The starting design is a 91-residue helical minibinder against a DUF465 domain-containing protein from a Deltaproteobacteria bacterium. It rests on the target through its second and third helices and the loop between them.

Target: MGTKQAREGDGVNEATQHRVEELRGEIARKHKELDDLLLRSETLHPSAYAALRGELEEEIEKRQAELQSLTAVAG

Starting design: PTLKEIFEMIAAIGKAALEIAEPEHESIVRQIILVAEVPAKNDNATLEKVGLLREVADDYFLRIKNNMRPEDIRYQGELNSLFDELERRLA

On the binder's second helix, Gln31, Leu34, Val35 and Val38 cover a stretch of the target running from Leu44 to Glu55. On its third, Leu52, Glu55, Val56 and Asp59 face the target's His45, Ser47, Ala48, Ala50 and Ala51. The binder's Asn42 and Asn44 hydrogen-bond to nearby target glutamates, and its Lys49 forms salt bridges with the target's Glu55 and Glu58.

None of these binders has been made or tested; all structures and binding effects are computed. Each trial makes one swap in the current lead, the best design so far, and is compared with it.

What does Glu55→Asp do on the binder's third helix?

Prediction: The modelled interface improves. Like the glutamate, the aspartate lies against the target's Ser47 and hydrogen-bonds to it, so the contacts alone do not explain the gain. A side chain one carbon shorter may give up less freedom in making the same bond. Asp55 is carried forward.

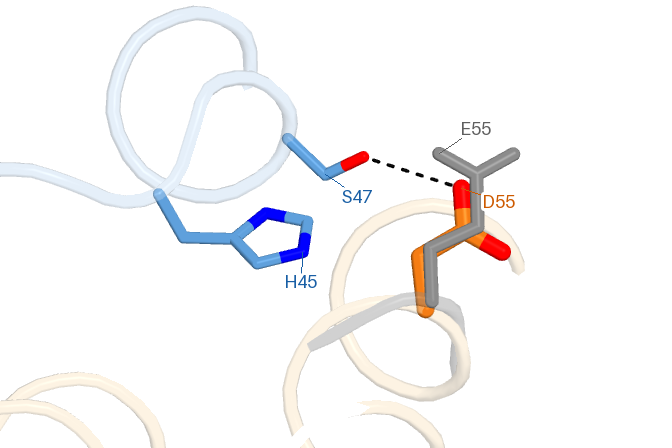
Glu55→Asp near the target's His45 and Ser47, with the old side chain gray, the new one orange and target residues blue. Each close-up shows one of several predicted models, with close polar atoms joined by dashes; only those that persist from model to model count as bonds in the text.

How does Gln31→Gly fare on the second helix?

Prediction: It scores far below the current lead. Gln31 packs against the target's Leu44 and Ala48 and hydrogen-bonds to the backbone of His45, whereas glycine only grazes Ala48. The binder's Ser27 gains a hydrogen bond to the target's Thr43 backbone and its Ile28 settles against His45, but its Asn42 loses a bond to the target's Glu55 and its Asp55 stops packing against Ser47. The new contacts apparently cannot replace a side chain that both fills space and anchors the target's loop. Glycine may also weaken the helix.

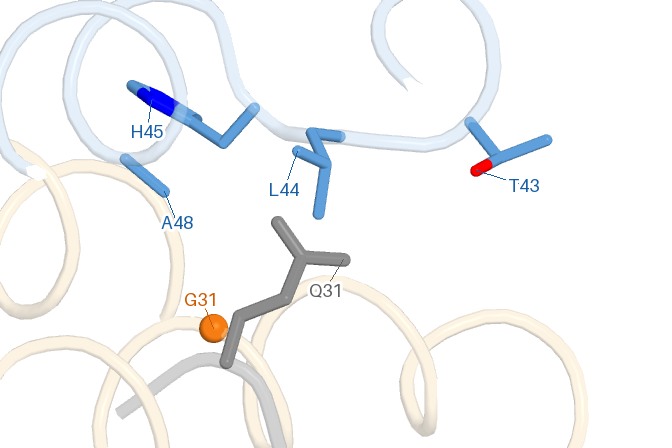
Gln31→Gly with the target's Thr43, Leu44, His45 and Ala48.

What about Val35→Leu, one turn further along?

Prediction: The variant is predicted to bind far worse. Val35 nestles against the target's Ala48, Ala51 and Leu52, while with leucine no reliable bound arrangement emerges. Alanines let a partner helix come very close, so there is probably no room for the longer side chain.

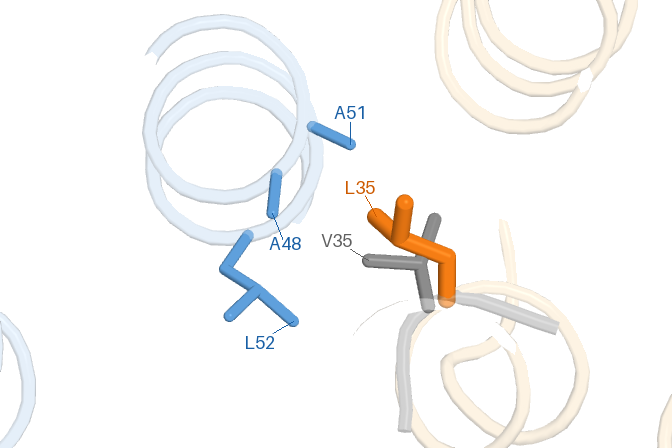
Val35→Leu, laid onto the earlier design's pose, with the target's Ala48, Ala51 and Leu52.

How does the third helix respond to Val56→Ile?

Prediction: Predicted affinity decreases sharply. Isoleucine touches the same target residues as valine: His45, Ser47 and Ala48. The losses appear in the binder's loop, where Asn42 gives up hydrogen bonds to the target's Glu55 and Glu59, and Asn44 its bond to Glu58. The extra carbon may shift the binder enough to disturb the other end of the interface.

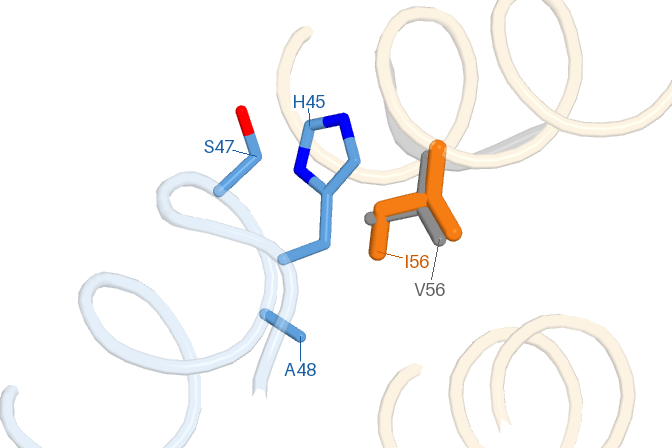
Val56→Ile with the target's His45, Ser47 and Ala48.

What comes of Ala45→Leu, in the loop between those helices?

Prediction: This design ranks better. Neither alanine nor leucine makes lasting contact with the target, and the binder's Asn42 even loses its hydrogen bond to the target's Glu59. The contacts do not account for the improvement, though leucine might steady the binder's own fold. Leu45 joins Asp55 in the current lead.

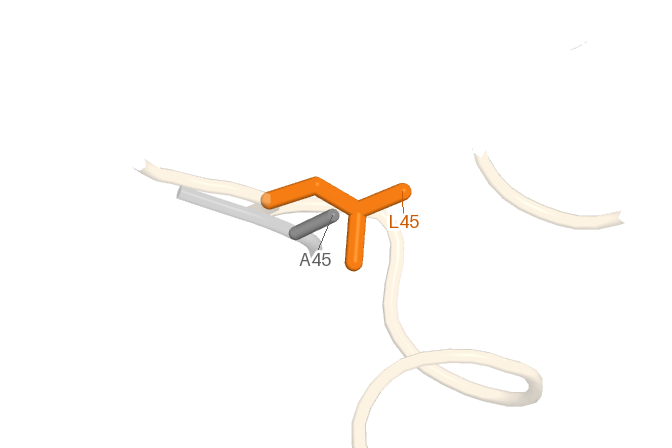
Ala45→Leu, with no target residue close enough to be drawn.

And Ser81→Arg, on the fourth helix?

Prediction: It scores about level with the current lead. Neither side chain engages the target. The target has acidic residues at the interface, but a positive charge placed here seems too remote to make use of them. Ser81 stays.

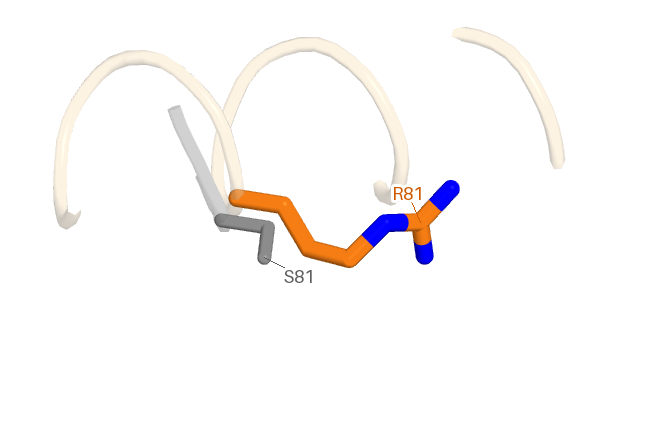
Ser81→Arg, with no target residue close enough to be drawn.

Where does Leu34→Met leave the design?

Prediction: The modelled interface is essentially unchanged. Both leucine and methionine lean on the target's Leu52. They are hydrophobic and similar in volume, and this spot on the second helix appears to accept a branched or an unbranched chain. Leu34 is retained.

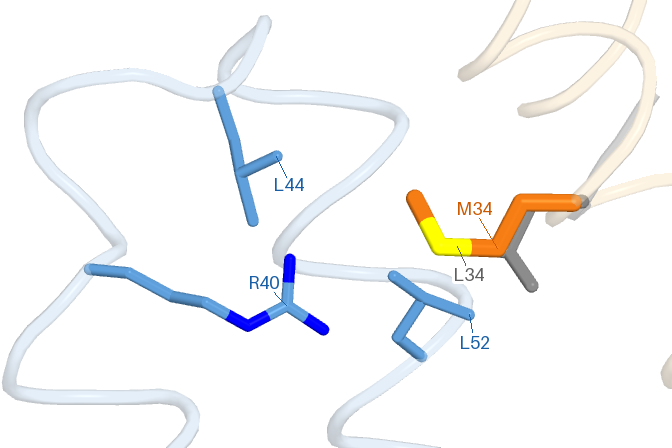
Leu34→Met with the target's Arg40, Leu44 and Leu52.

What happens with Val56→Leu?

Prediction: The design ranks far worse. In the current lead, Val56 sits against the target's Ser47 and Ala48; with leucine, the binder finds no dependable placement. Leucine has the same volume as isoleucine but branches further from the backbone. The two results suggest that being hydrophobic is not enough here, and that valine's compact shape matters.

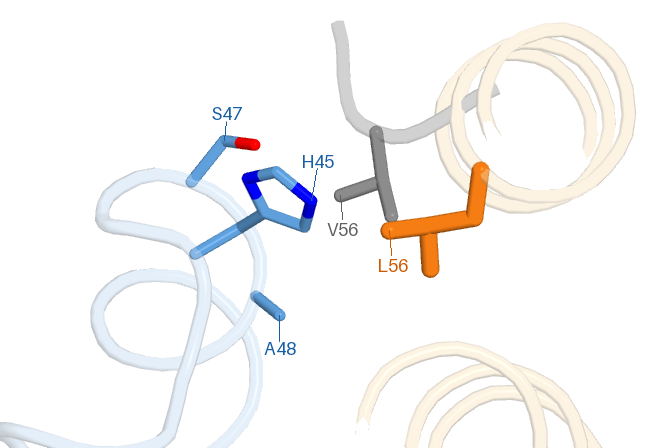
Val56→Leu with the target's His45, Ser47 and Ala48.

What does an aromatic side chain do there, with Val56→Trp?

Prediction: The variant falls far below the current lead in predicted binding. Valine's fit against the target's Ser47 and Ala48 gives way to an uncertain complex, from which no new contacts can be read. A rigid double ring needs a pocket or open space, and these small residues probably lie too close to offer either.

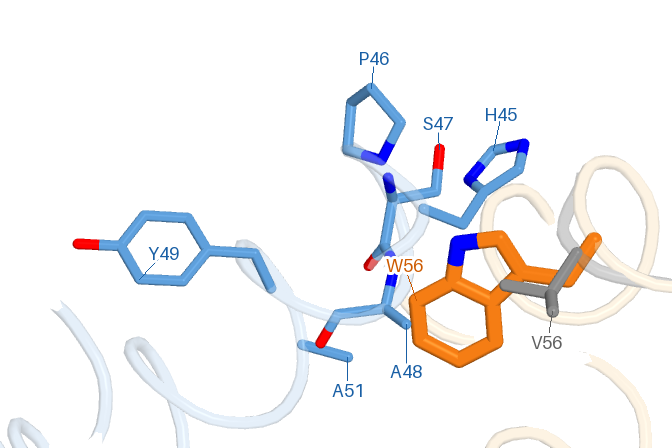
Val56→Trp, laid onto the earlier design's pose, with target residues including His45, Ser47, Ala48 and Ala51.

How does Asp59→Glu compare, one turn along the third helix?

Prediction: Predicted affinity holds about steady. Glutamate rests against the target's His45 as aspartate does, and the binder's Ile28 now packs against that histidine too. The charge is preserved, and the position seems to have room for the extra length. Asp59 remains.

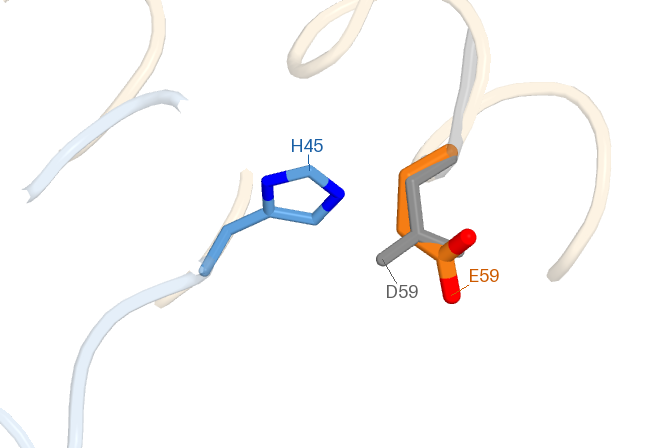
Asp59→Glu with the target's His45.

And if the charge is removed, with Asp59→Ser?

Prediction: The design ranks about the same. Serine only brushes the target's His45, where aspartate packs against it. Elsewhere, the binder's Pro39 comes to rest on the target's Glu55, while its Asn42 packs against the target's Glu59 and makes a backbone hydrogen bond with Lys62. These gains may offset the loss, or the binder's position 59 may simply contribute little. The swap is not kept.

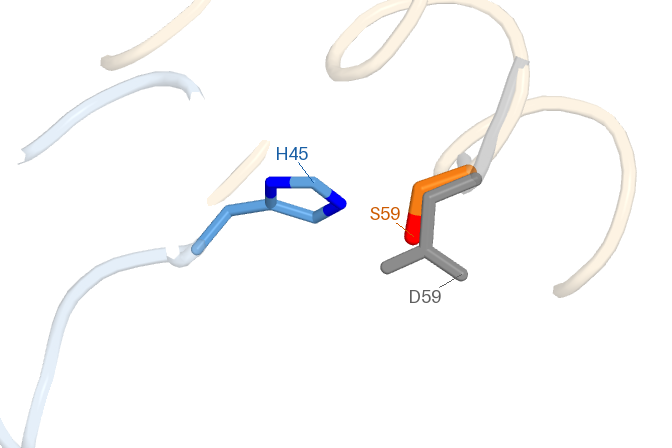
Asp59→Ser with the target's His45.

What is the effect of Val56→Asp?

Prediction: The modelled interface deteriorates badly. Valine's packing against the target's Ser47 and Ala48 is replaced by no trustworthy arrangement. Aspartate is close to valine in size, so bulk cannot be the only constraint at this position. A likely problem is the cost of stripping water from a charged group to press it against the target.

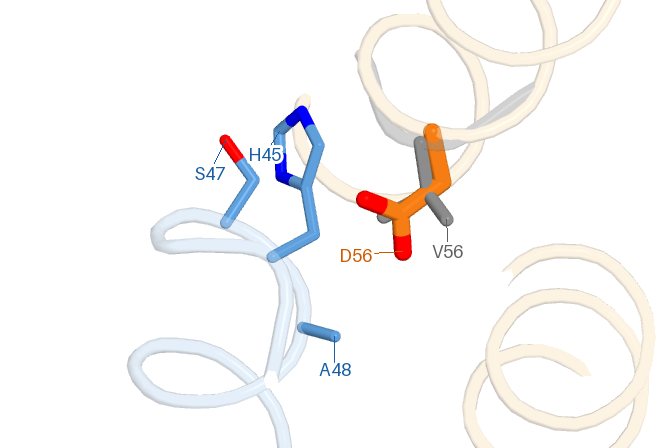
Val56→Asp, laid onto the earlier design's pose, with the target's His45, Ser47 and Ala48.

What about a neutral polar side chain, with Val56→Gln?

Prediction: It is predicted to bind much worse. Valine holds against the target's Ser47 and Ala48, but the glutamine variant cannot be placed with confidence. Glutamine is both longer and more polar. Taken together, the swaps here suggest a site that needs a side chain both small and nonpolar, and Val56 stays.

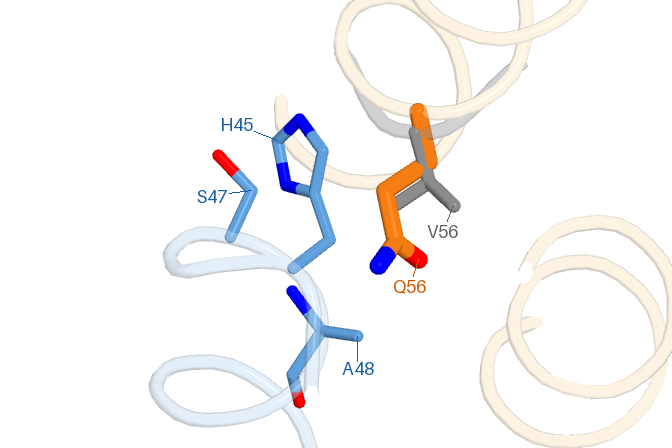
Val56→Gln, laid onto the earlier design's pose, with the target's His45, Ser47 and Ala48.

How does Pro39→Tyr play out, toward the end of the second helix?

Prediction: Predicted affinity increases. Proline only skims the target's Glu55, while tyrosine lies against both Ala51 and Glu55. Its ring can cover the alanine's methyl group and the carbon chain of the glutamate, which plausibly extends the packed surface. Removing a proline may also make the helix more regular, and this swap cannot separate the two effects. Tyr39 enters the current lead alongside Leu45 and Asp55.

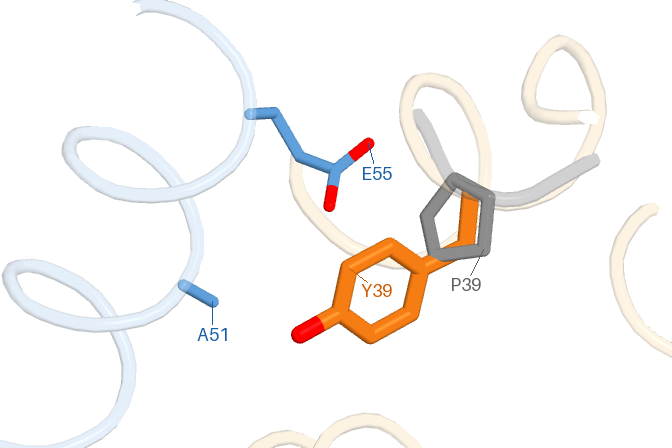
Pro39→Tyr with the target's Ala51 and Glu55.

What follows from Asn44→Glu in the binder's loop?

Prediction: The score is much the same. By now Asn44 makes only glancing contact with the target's Glu58, and glutamate puts a negative charge close to that negative residue. Like charges repel, yet no clear penalty appears, perhaps because flexible side chains at the rim can turn toward water. Asn44 is kept.

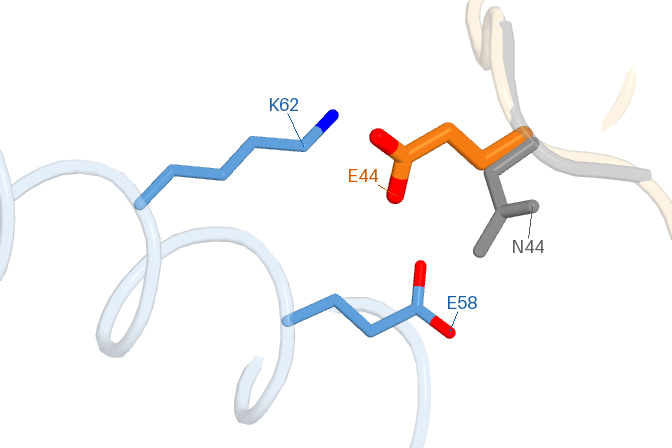
Asn44→Glu with the target's Glu58 and Lys62.

How does Ile28→Gln fare on the second helix?

Prediction: It ranks neither clearly better nor clearly worse. Isoleucine and glutamine each just reach the target's His45. With so little contact, trading a hydrophobic side chain for a polar one seems to matter little, and Ile28 stays.

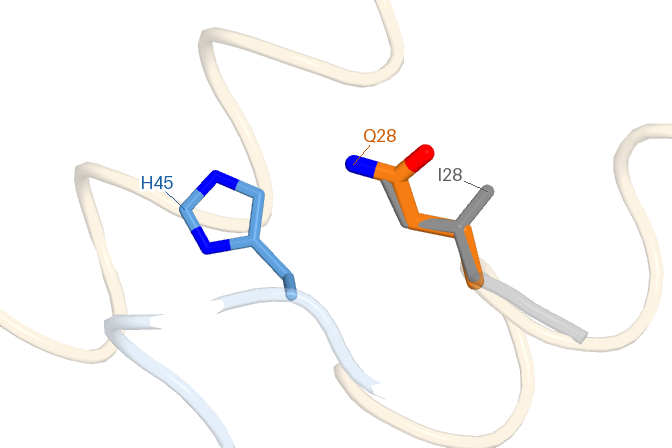
Ile28→Gln with the target's His45.

What does Asn44→Tyr bring to the loop?

Prediction: Predicted binding is about unchanged. Tyrosine, like asparagine, makes only marginal contact with the target's Glu58. Unlike the ring at position 39, this one finds no surface to lie on. With an amide, an acid and an aromatic ring all scoring alike, the binder's position 44 looks peripheral, and the swap is not adopted.

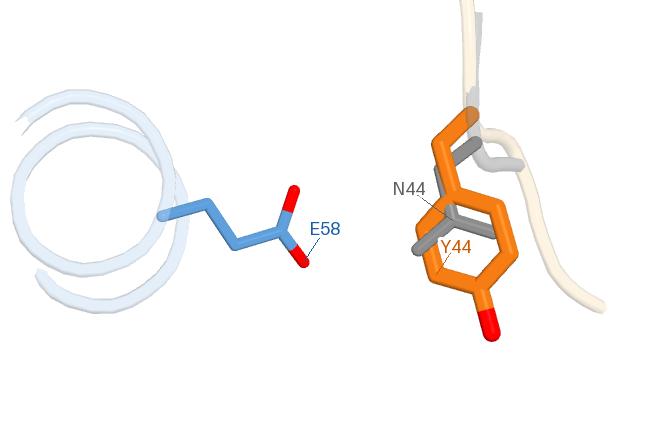
Asn44→Tyr with the target's Glu58.

The best design overall carries Pro39→Tyr/Ala45→Leu/Glu55→Asp. It ranks far better than the starting design, and its interface is predicted with confidence.

Final design: PTLKEIFEMIAAIGKAALEIAEPEHESIVRQIILVAEVYAKNDNLTLEKVGLLRDVADDYFLRIKNNMRPEDIRYQGELNSLFDELERRLA

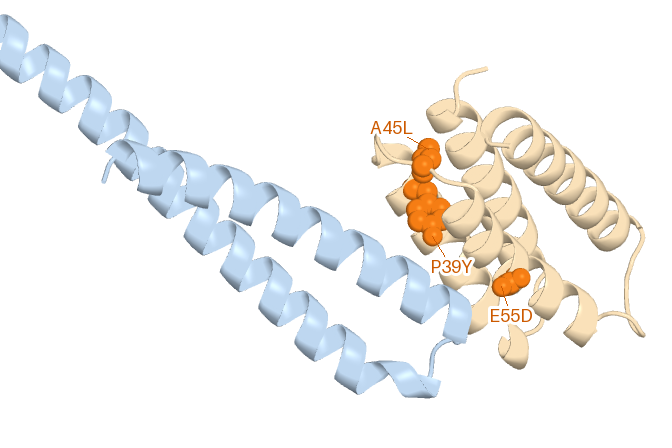
The whole final complex, with the target pale blue, the binder pale orange and the side chains that differ from the start shown as orange spheres.

So what does this target want from a binder? The predictions favor a close fit over its small helical residues, Ser47, Ala48 and Ala51. The binder's Val35 and Val56 supply that fit with compact, nonpolar side chains, and its Gln31 secures one end by packing against the target's Leu44 and bonding to the His45 backbone. Position 34 takes leucine or methionine against the target's Leu52. The binder's Val38 and Leu52 add further packing, though neither is varied here.

Around that core, the predictions favor a short acid at binder position 55 to bond with the target's Ser47, and tyrosine at 39 to cover the target's Ala51 and Glu55. Leucine at binder position 45 also helps, for reasons the contacts do not reveal. The target's Glu55 and Glu58 are met by hydrogen bonds from the binder's Asn42 and salt bridges from its Lys49, whose individual worth is untested. Binder positions 28, 44, 59 and 81 tolerate the swaps tried.

What the predictions disfavor is stripping the side chain from the binder's Gln31, enlarging Val35 or Val56 by even one carbon, or putting a polar or charged group at position 56.